# A nanobody against a Buttiauxella DUF5405 protein

A tryptophan on a β-strand marks this site on the DUF5405 domain-containing protein from Buttiauxella. Around it lie an asparagine, a histidine, small hydrophobic side chains and several basic residues. All structures here were computed, and each mutation was judged by how a model rated the interface, with nothing measured.

Target sequence: MSNRRIIVKNWYAVSKLNGSFVLADVKHDKDTGAVSYPTVAIYSSELKLISDLINLMVKRAIFLKRVNNANELLKEINHCGELCQTAMNKINNIEG

Starting nanobody sequence: EVQLVESGGGLVQAGGSLRLSCVASGITISDHLLAWYRQPPGNERDWVATIPDDDTYYADSVKGRFTVSRDNAKNTLYLQMNSLEPEDTATYYCWDLNEDIWGQGTLVTVSS

Backbone model:
Amino acid sequence: MSNRRIIVKNWYAVSKLNGSFVLADVKHDKDTGAVSYPTVAIYSSELKLISDLINLMVKRAIFLKRVNNANELLKEINHCGELCQTAMNKINNIEG
Amino acid sequence: EVQLVESGGGLVQAGGSLRLSCVASGITISDHLLAWYRQPPGNERDWVATIPDDDTYYADSVKGRFTVSRDNAKNTLYLQMNSLEPEDTATYYCWDLNEDIWGQGTLVTVSS
């Protein structure tokens, strides 16, 4: 009935809908404070969702200058993987 | 256990300043979307400010007077409130979007 969104790295939301995985942005209206979740992509495969999500998070971290060298990049990839694992655990535990 | 604890509220004269703190436990605040809200007496909870990245967004009523910042090492979100007006009187709340968790709030009273 209702789909729980799992927020990942304050930038993305993941949910499960009819056996598919939905990836959305987390958008903040800078005038009203309202939060919205426009869909980015829908996947039939958990693996493809995780792969794309890690890539998106890492690219954004580089763009925001939170990652500036190879050591920081490796740490960021590892951290993003952990966040994805936590999110998938939450999605799978709320299957009902 | 995810927990947010606000502090720093109190009674202050109009034109004065206060600094509120929101200390988080059970999360890493740099991974979460955090915001400040306030609830004036007898009114609905209003959005004050959000810090999604290194930028910060503010409600029009507080722009230029309030500043949000965070200290990732202390896992703490701050709200610096300057040039306070009686209309700023409210209970101020820290909110974590990712977990949909609110703190208990801290009361700010601005007297004329």

Numbering runs sequentially along each chain, without an antibody scheme. Each round modified the baseline, meaning the best design up to that point.

## Round 1: His32Asp

His32Asp, in CDR1, was predicted to bind worse. The histidine had shared a backbone hydrogen bond with the target's Asn10, and the variant could not be placed reliably. Since backbone bonding need not depend on the side chain, that contact does not explain the loss.

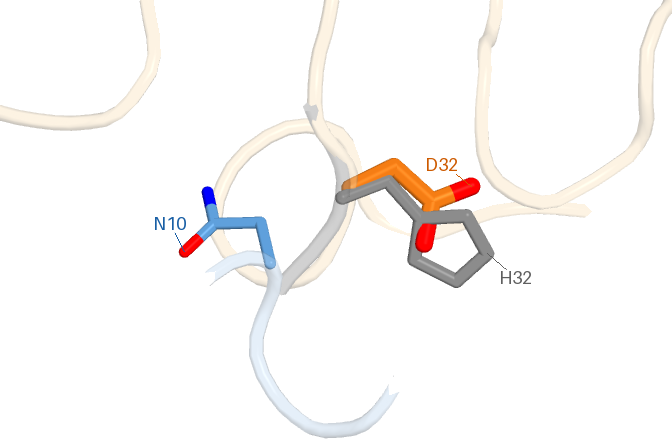
His32Asp beside target Asn10, with the old side chain in gray, the new one in orange and target residues in blue. Dashes in these pictures mark polar contacts in a single prediction; some don't hold up in repeat predictions, and the text doesn't count them.

## Round 2: Asn98His

Asn98His, in CDR3, brought a large predicted loss. The asparagine had rested against the target's Ile7, whereas the variant's position was uncertain. A rigid ring may fit this strand less well than a compact amide.

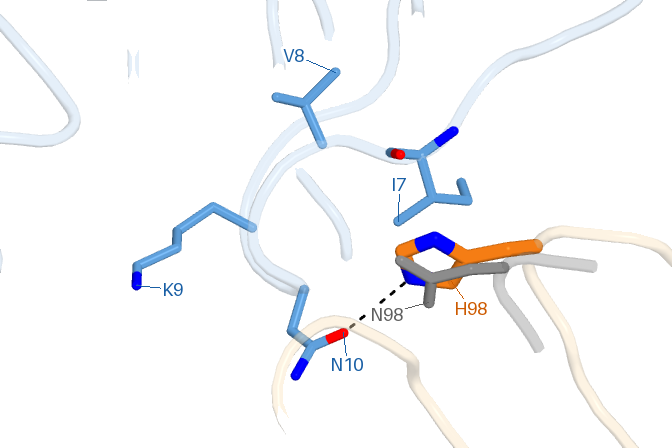
Asn98His with target Ile7, Val8, Lys9 and Asn10.

## Round 3: Thr28Asp, His32Leu and Leu33Met

Thr28Asp, His32Leu and Leu33Met, all in CDR1, ranked far lower. Thr28 had made no lasting contact, His32 had bonded to the target's Asn10, and Leu33 had only grazed its Asn10 and Val26. No dependable complex emerged, and the mutations' effects cannot be separated.

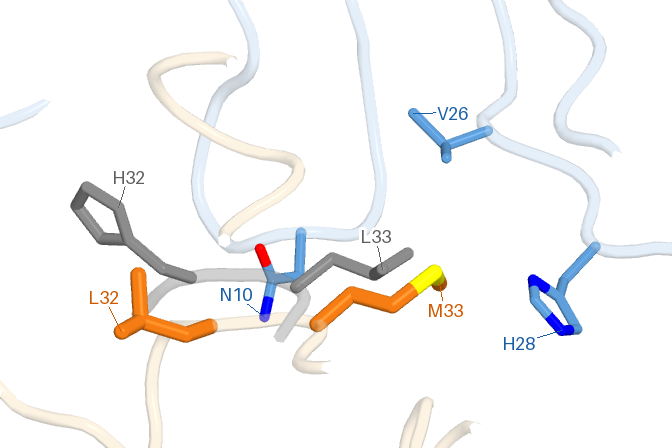
Leu33Met and His32Leu with target Asn10, Val26 and His28.

## Round 4: Glu99Arg

With Glu99Arg in CDR3, predicted affinity decreased sharply. The glutamate had formed a salt bridge with Lys90 on a target helix, and the variant found no clear placement. Reversing the charge probably turned attraction into repulsion.

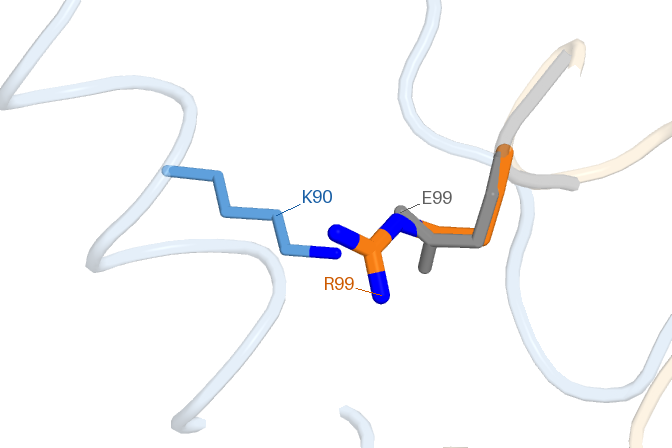
Glu99Arg, overlaid on the baseline pose, with target Lys90.

## Round 5: Asp53Ser, Tyr57His and Asn98Lys

Asp53Ser and Tyr57His in CDR2, with Asn98Lys in CDR3, were predicted to bind much worse. Asp53 had hydrogen-bonded to the target's Trp11 and formed salt bridges with its Arg60 and Arg66. Tyr57 had lain against target His28 and Lys30, and Asn98 against target Ile7. The variant's binding mode was unresolved. Removing an acid and adding a base plausibly suited this basic surface poorly.

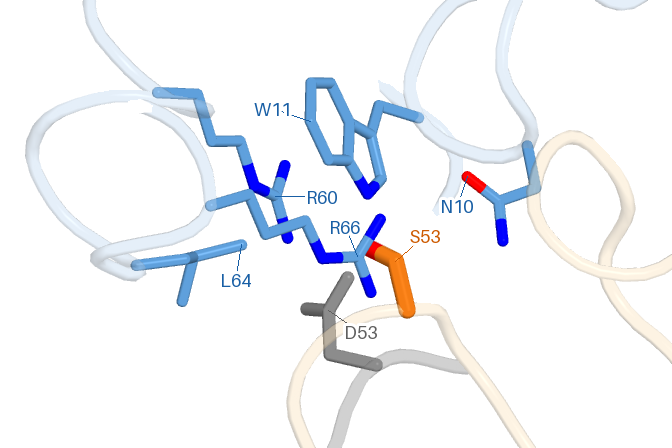
Asp53Ser, overlaid on the baseline pose, with target Trp11, Arg60 and Arg66.

## Round 6: Tyr57Met

Tyr57Met, in CDR2, ranked lower. The tyrosine's contacts with the target's His28 and Lys30 gave way to an uncertain arrangement. A flat aromatic ring can support both a histidine and a lysine chain, which flexible methionine probably did less well.

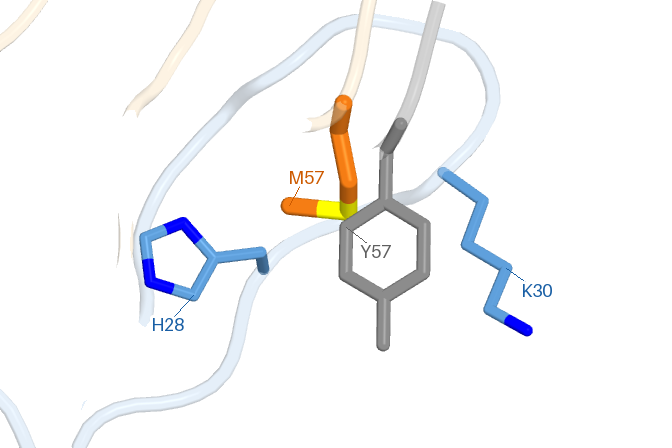
Tyr57Met with target His28 and Lys30.

## Round 7: Thr50Ile, Asp53Ala and Tyr57Asp

Thr50Ile, Asp53Ala and Tyr57Asp, all in CDR2, gave a predicted loss, and no trustworthy structure. They removed the hydroxyl that had bonded to the target's His28, the acid facing its arginines, and the ring beside its Lys30. Any of these could have mattered.

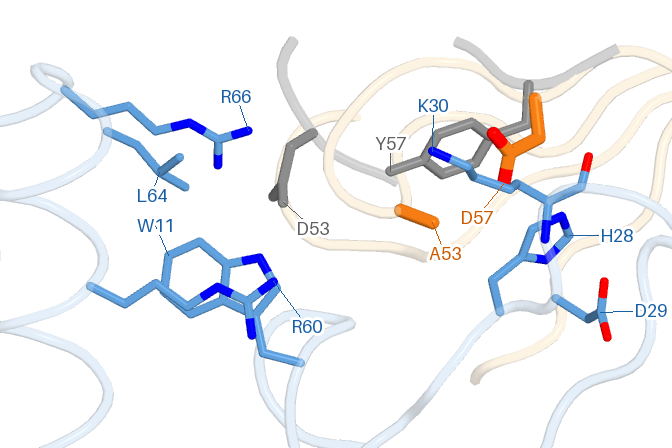
Asp53Ala and Tyr57Asp, overlaid on the baseline pose, with target Trp11, His28, Lys30, Arg60 and Arg66.

## Round 8: Ser30Lys, Leu33Ala and Glu99Gly

Ser30Lys and Leu33Ala in CDR1, with Glu99Gly in CDR3, decreased predicted affinity greatly. Ser30 had brushed the target's Asn10 and Arg66, Leu33 its Asn10 and Val26, and Glu99 had paired with its Lys90. The variant could not be positioned with confidence. Added positive charge and reduced hydrophobic bulk were both possible causes.

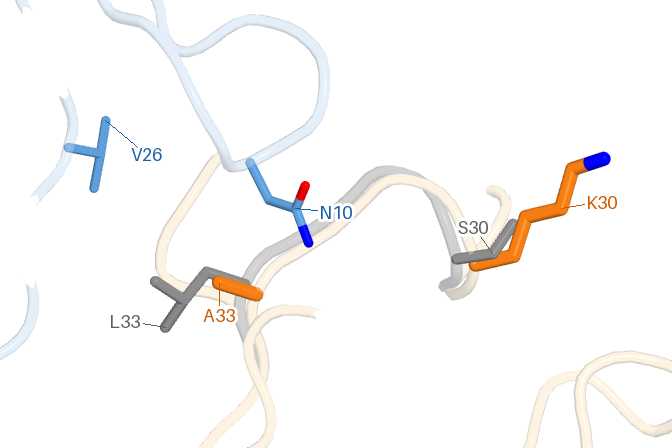
Leu33Ala and Ser30Lys, overlaid on the baseline pose, with target Asn10 and Val26.

## Round 9: Asp53Thr

Asp53Thr, in CDR2, was predicted to bind far worse. The aspartate had engaged the target's Trp11, Arg60 and Arg66, while the variant had no well-defined orientation. Threonine can hydrogen-bond but cannot form salt bridges, suggesting that the charge mattered here.

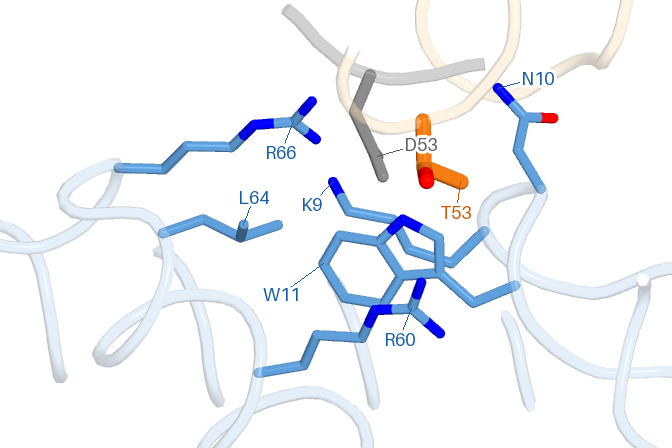
Asp53Thr with target Asn10, Trp11, Arg60 and Arg66.

## Round 10: Thr28Asp, His32Asp and Leu33Phe

Thr28Asp, His32Asp and Leu33Phe, all in CDR1, produced a large predicted gain and became the baseline. Where leucine had made only glancing contact, Phe33 nestled against the target's Asn10, Val26, His28 and Val35. Asp28 made no persistent contact, and Asp32 merely skimmed target Asn10.

Elsewhere, the binder's Trp95 reached target Val35, and its Trp47 reached target Asp31. The binder's own Asp31 lost its salt bridge to target Lys9 and altered its backbone bonding to Asn10.

The larger ring may have filled a hydrophobic hollow, but Leu33Phe was never tried alone, so the credit belongs to the set. That set included His32Asp, which had ranked lower by itself.

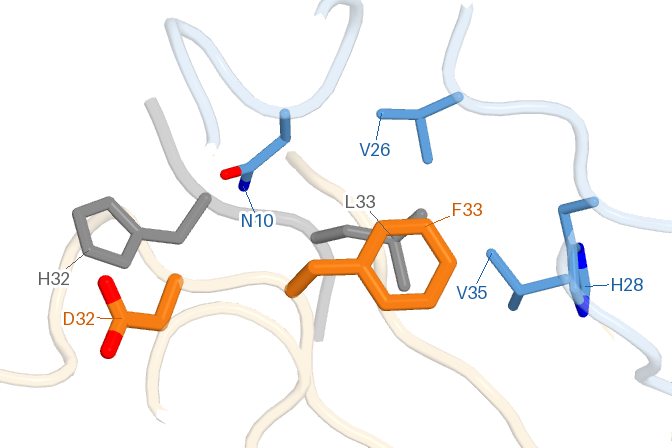
Leu33Phe and His32Asp with target Asn10, Val26, His28 and Val35.

## Round 11: Pro52Arg

Pro52Arg, in CDR2, increased predicted affinity and was carried forward. Proline had offered only a backbone hydrogen bond with the target's Asn10. Arginine bonded to the backbone of target Asn10 and Val26 and lay along Asn10 and Trp11, while the binder's Asp53 now bonded to both Asn10 and Trp11. Arginine's reach and broad hydrogen-donating tip probably let it bridge separate stretches of target backbone, despite the basic surroundings.

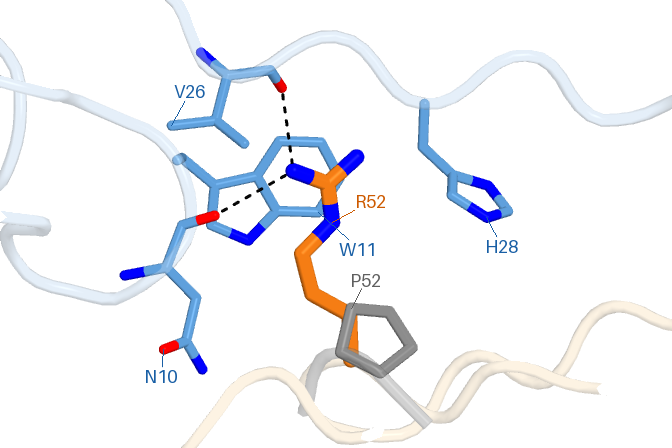
Pro52Arg with target Asn10, Trp11, Val26 and His28.

## Round 12: Arg52Lys

Arg52Lys, in CDR2, ranked far lower. Lysine lost arginine's bonds to the target backbone and sat near the like charge of target Arg60. The binder's Phe33 also lost contact with target Val26, and its Asp53 lost the bond to target Asn10. Arginine's shape and bonding pattern, more than its charge, seem to have been what counted.

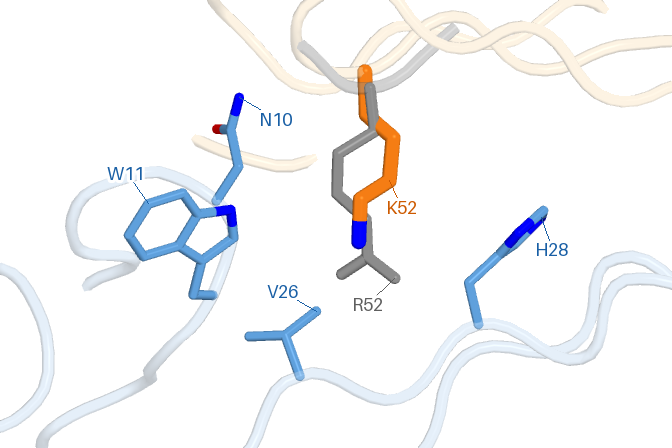
Arg52Lys with target Asn10, Trp11, Val26 and His28.

## Round 13: Thr50Val

Thr50Val, in CDR2, was predicted to bind worse. Valine still touched the target's His28 but could not hydrogen-bond to it. The binder's Asn98 also lost a bond to target Asn10, although its Asp31 regained contact with target Lys9. Because valine and threonine have nearly the same shape, the missing hydroxyl was the likely cause.

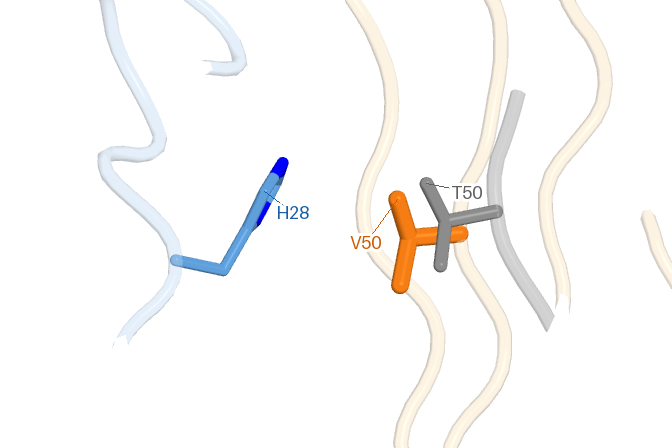
Thr50Val with target His28.

## Round 14: Phe33Met, Arg52Asp and Tyr57Ala

Phe33Met in CDR1, with Arg52Asp and Tyr57Ala in CDR2, led to a steep predicted loss. Both rings flanking the target's His28 were removed, along with the arginine that had bonded to its backbone. The model settled on no convincing complex, and no single mutation can be blamed.

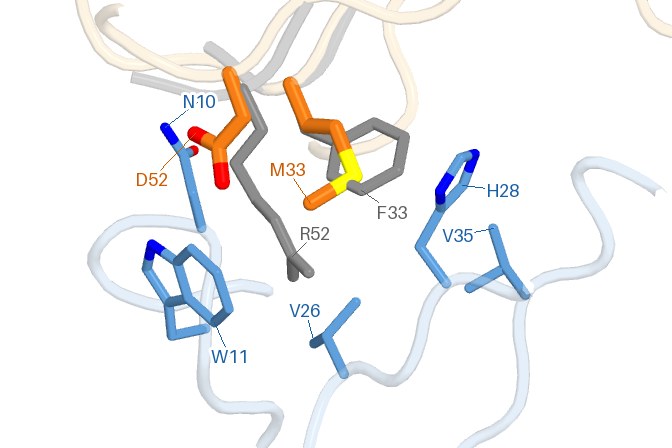
Phe33Met and Arg52Asp, overlaid on the baseline pose, with target Asn10, Trp11, Val26, His28 and Val35.

## Round 15: Asp53Glu

Asp53Glu, in CDR2, ranked lower. Glutamate kept the hydrogen bond to the target's Trp11 and the salt bridge to its Arg66, and added a bridge to Arg60, but lost the bond to Asn10. The shorter acid probably fitted better, so an extra salt bridge was no guarantee of a predicted gain.

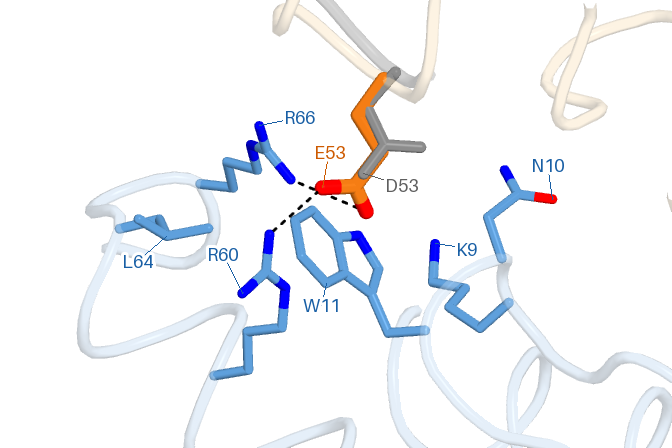
Asp53Glu with target Asn10, Trp11, Arg60 and Arg66.

## Round 16: Tyr58Asp, Leu97Ile and Asn98Gln

Tyr58Asp in CDR2, with Leu97Ile and Asn98Gln in CDR3, decreased predicted affinity. Position 58 stayed at the fringe of the target's Lys30. Ile97 kept leucine's contact with target Val35 but lost Ile7, and the binder's Trp95 slipped away from Val35. Gln98 stayed against target Ile7 and bonded to the backbone of Ile7 and Asn10, where asparagine had bonded to Asn10. Looser hydrophobic packing may have outweighed the new bonding.

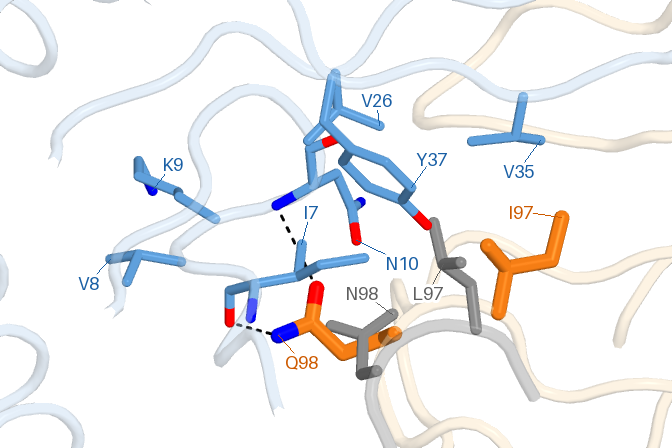
Asn98Gln and Leu97Ile with target Ile7, Asn10 and Val35.

## Round 17: Phe33Trp, Arg52Ile and Glu99Tyr

Phe33Trp in CDR1, Arg52Ile in CDR2 and Glu99Tyr in CDR3 were predicted to bind much worse, with no reliable placement. Tryptophan may have crowded phenylalanine's space beside the target's Val26 and Val35, and isoleucine could not supply arginine's hydrogen bonds. Glu99 had by then been only marginally in touch with target Arg4 and Lys90. The individual contributions remained unknown.

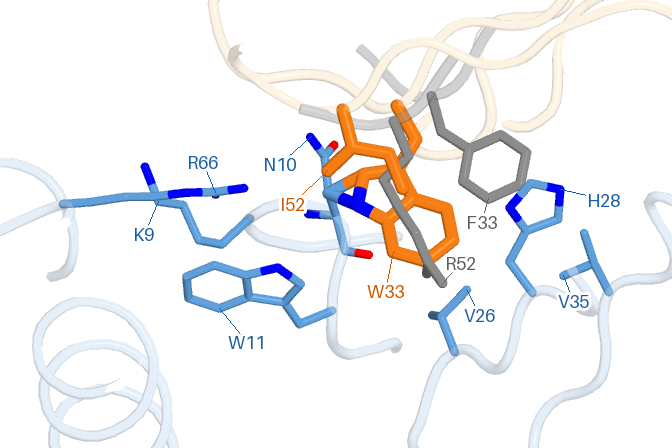
Phe33Trp and Arg52Ile with target Asn10, Trp11, Val26, His28 and Val35.

## The final design

The best design came from round 11 and carried Thr28Asp, His32Asp, Leu33Phe and Pro52Arg. It ranked far higher than the start, though its predicted interface was only moderately confident.

Final sequence: EVQLVESGGGLVQAGGSLRLSCVASGIDISDDFLAWYRQPPGNERDWVATIRDDDTYYADSVKGRFTVSRDNAKNTLYLQMNSLEPEDTATYYCWDLNEDIWGQGTLVTVSS

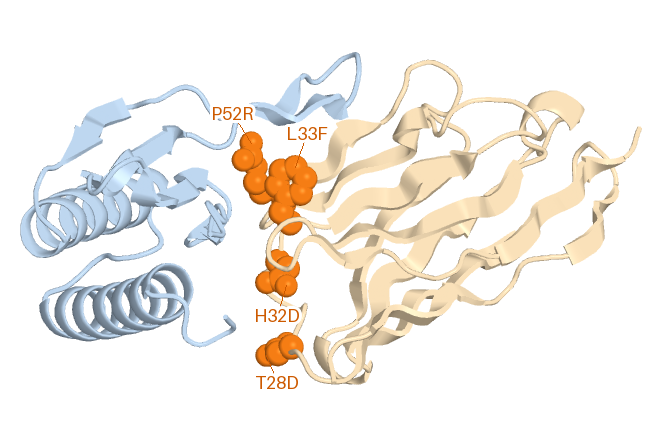
The final complex, with the target in pale blue, the binder in pale orange and side chains that differ from the start as orange spheres.

## What this target wants

Around the target's Asn10 and Trp11, the predictions favor precise hydrogen bonding: arginine at binder position 52 to reach the backbone, and aspartate at 53, which also pairs with target Arg66. Around the target's His28, they favor a hydroxyl at 50 and an aromatic ring at 57, with the framework's Trp47 covering the adjoining target residues.

Against the target's Val26, Val35 and Ile7, the favored design placed Phe33, Trp95 and Leu97, with Asn98 bonding to target Asn10. Support for Phe33 came only from combined mutations.

The predictions argue against neutralizing position 53, and against histidine at 98 or arginine at 99 as tried in the starting design. They also discourage seemingly conservative swaps: lysine at 52, glutamate at 53 and valine at 50 each lost a hydrogen bond and ranked lower.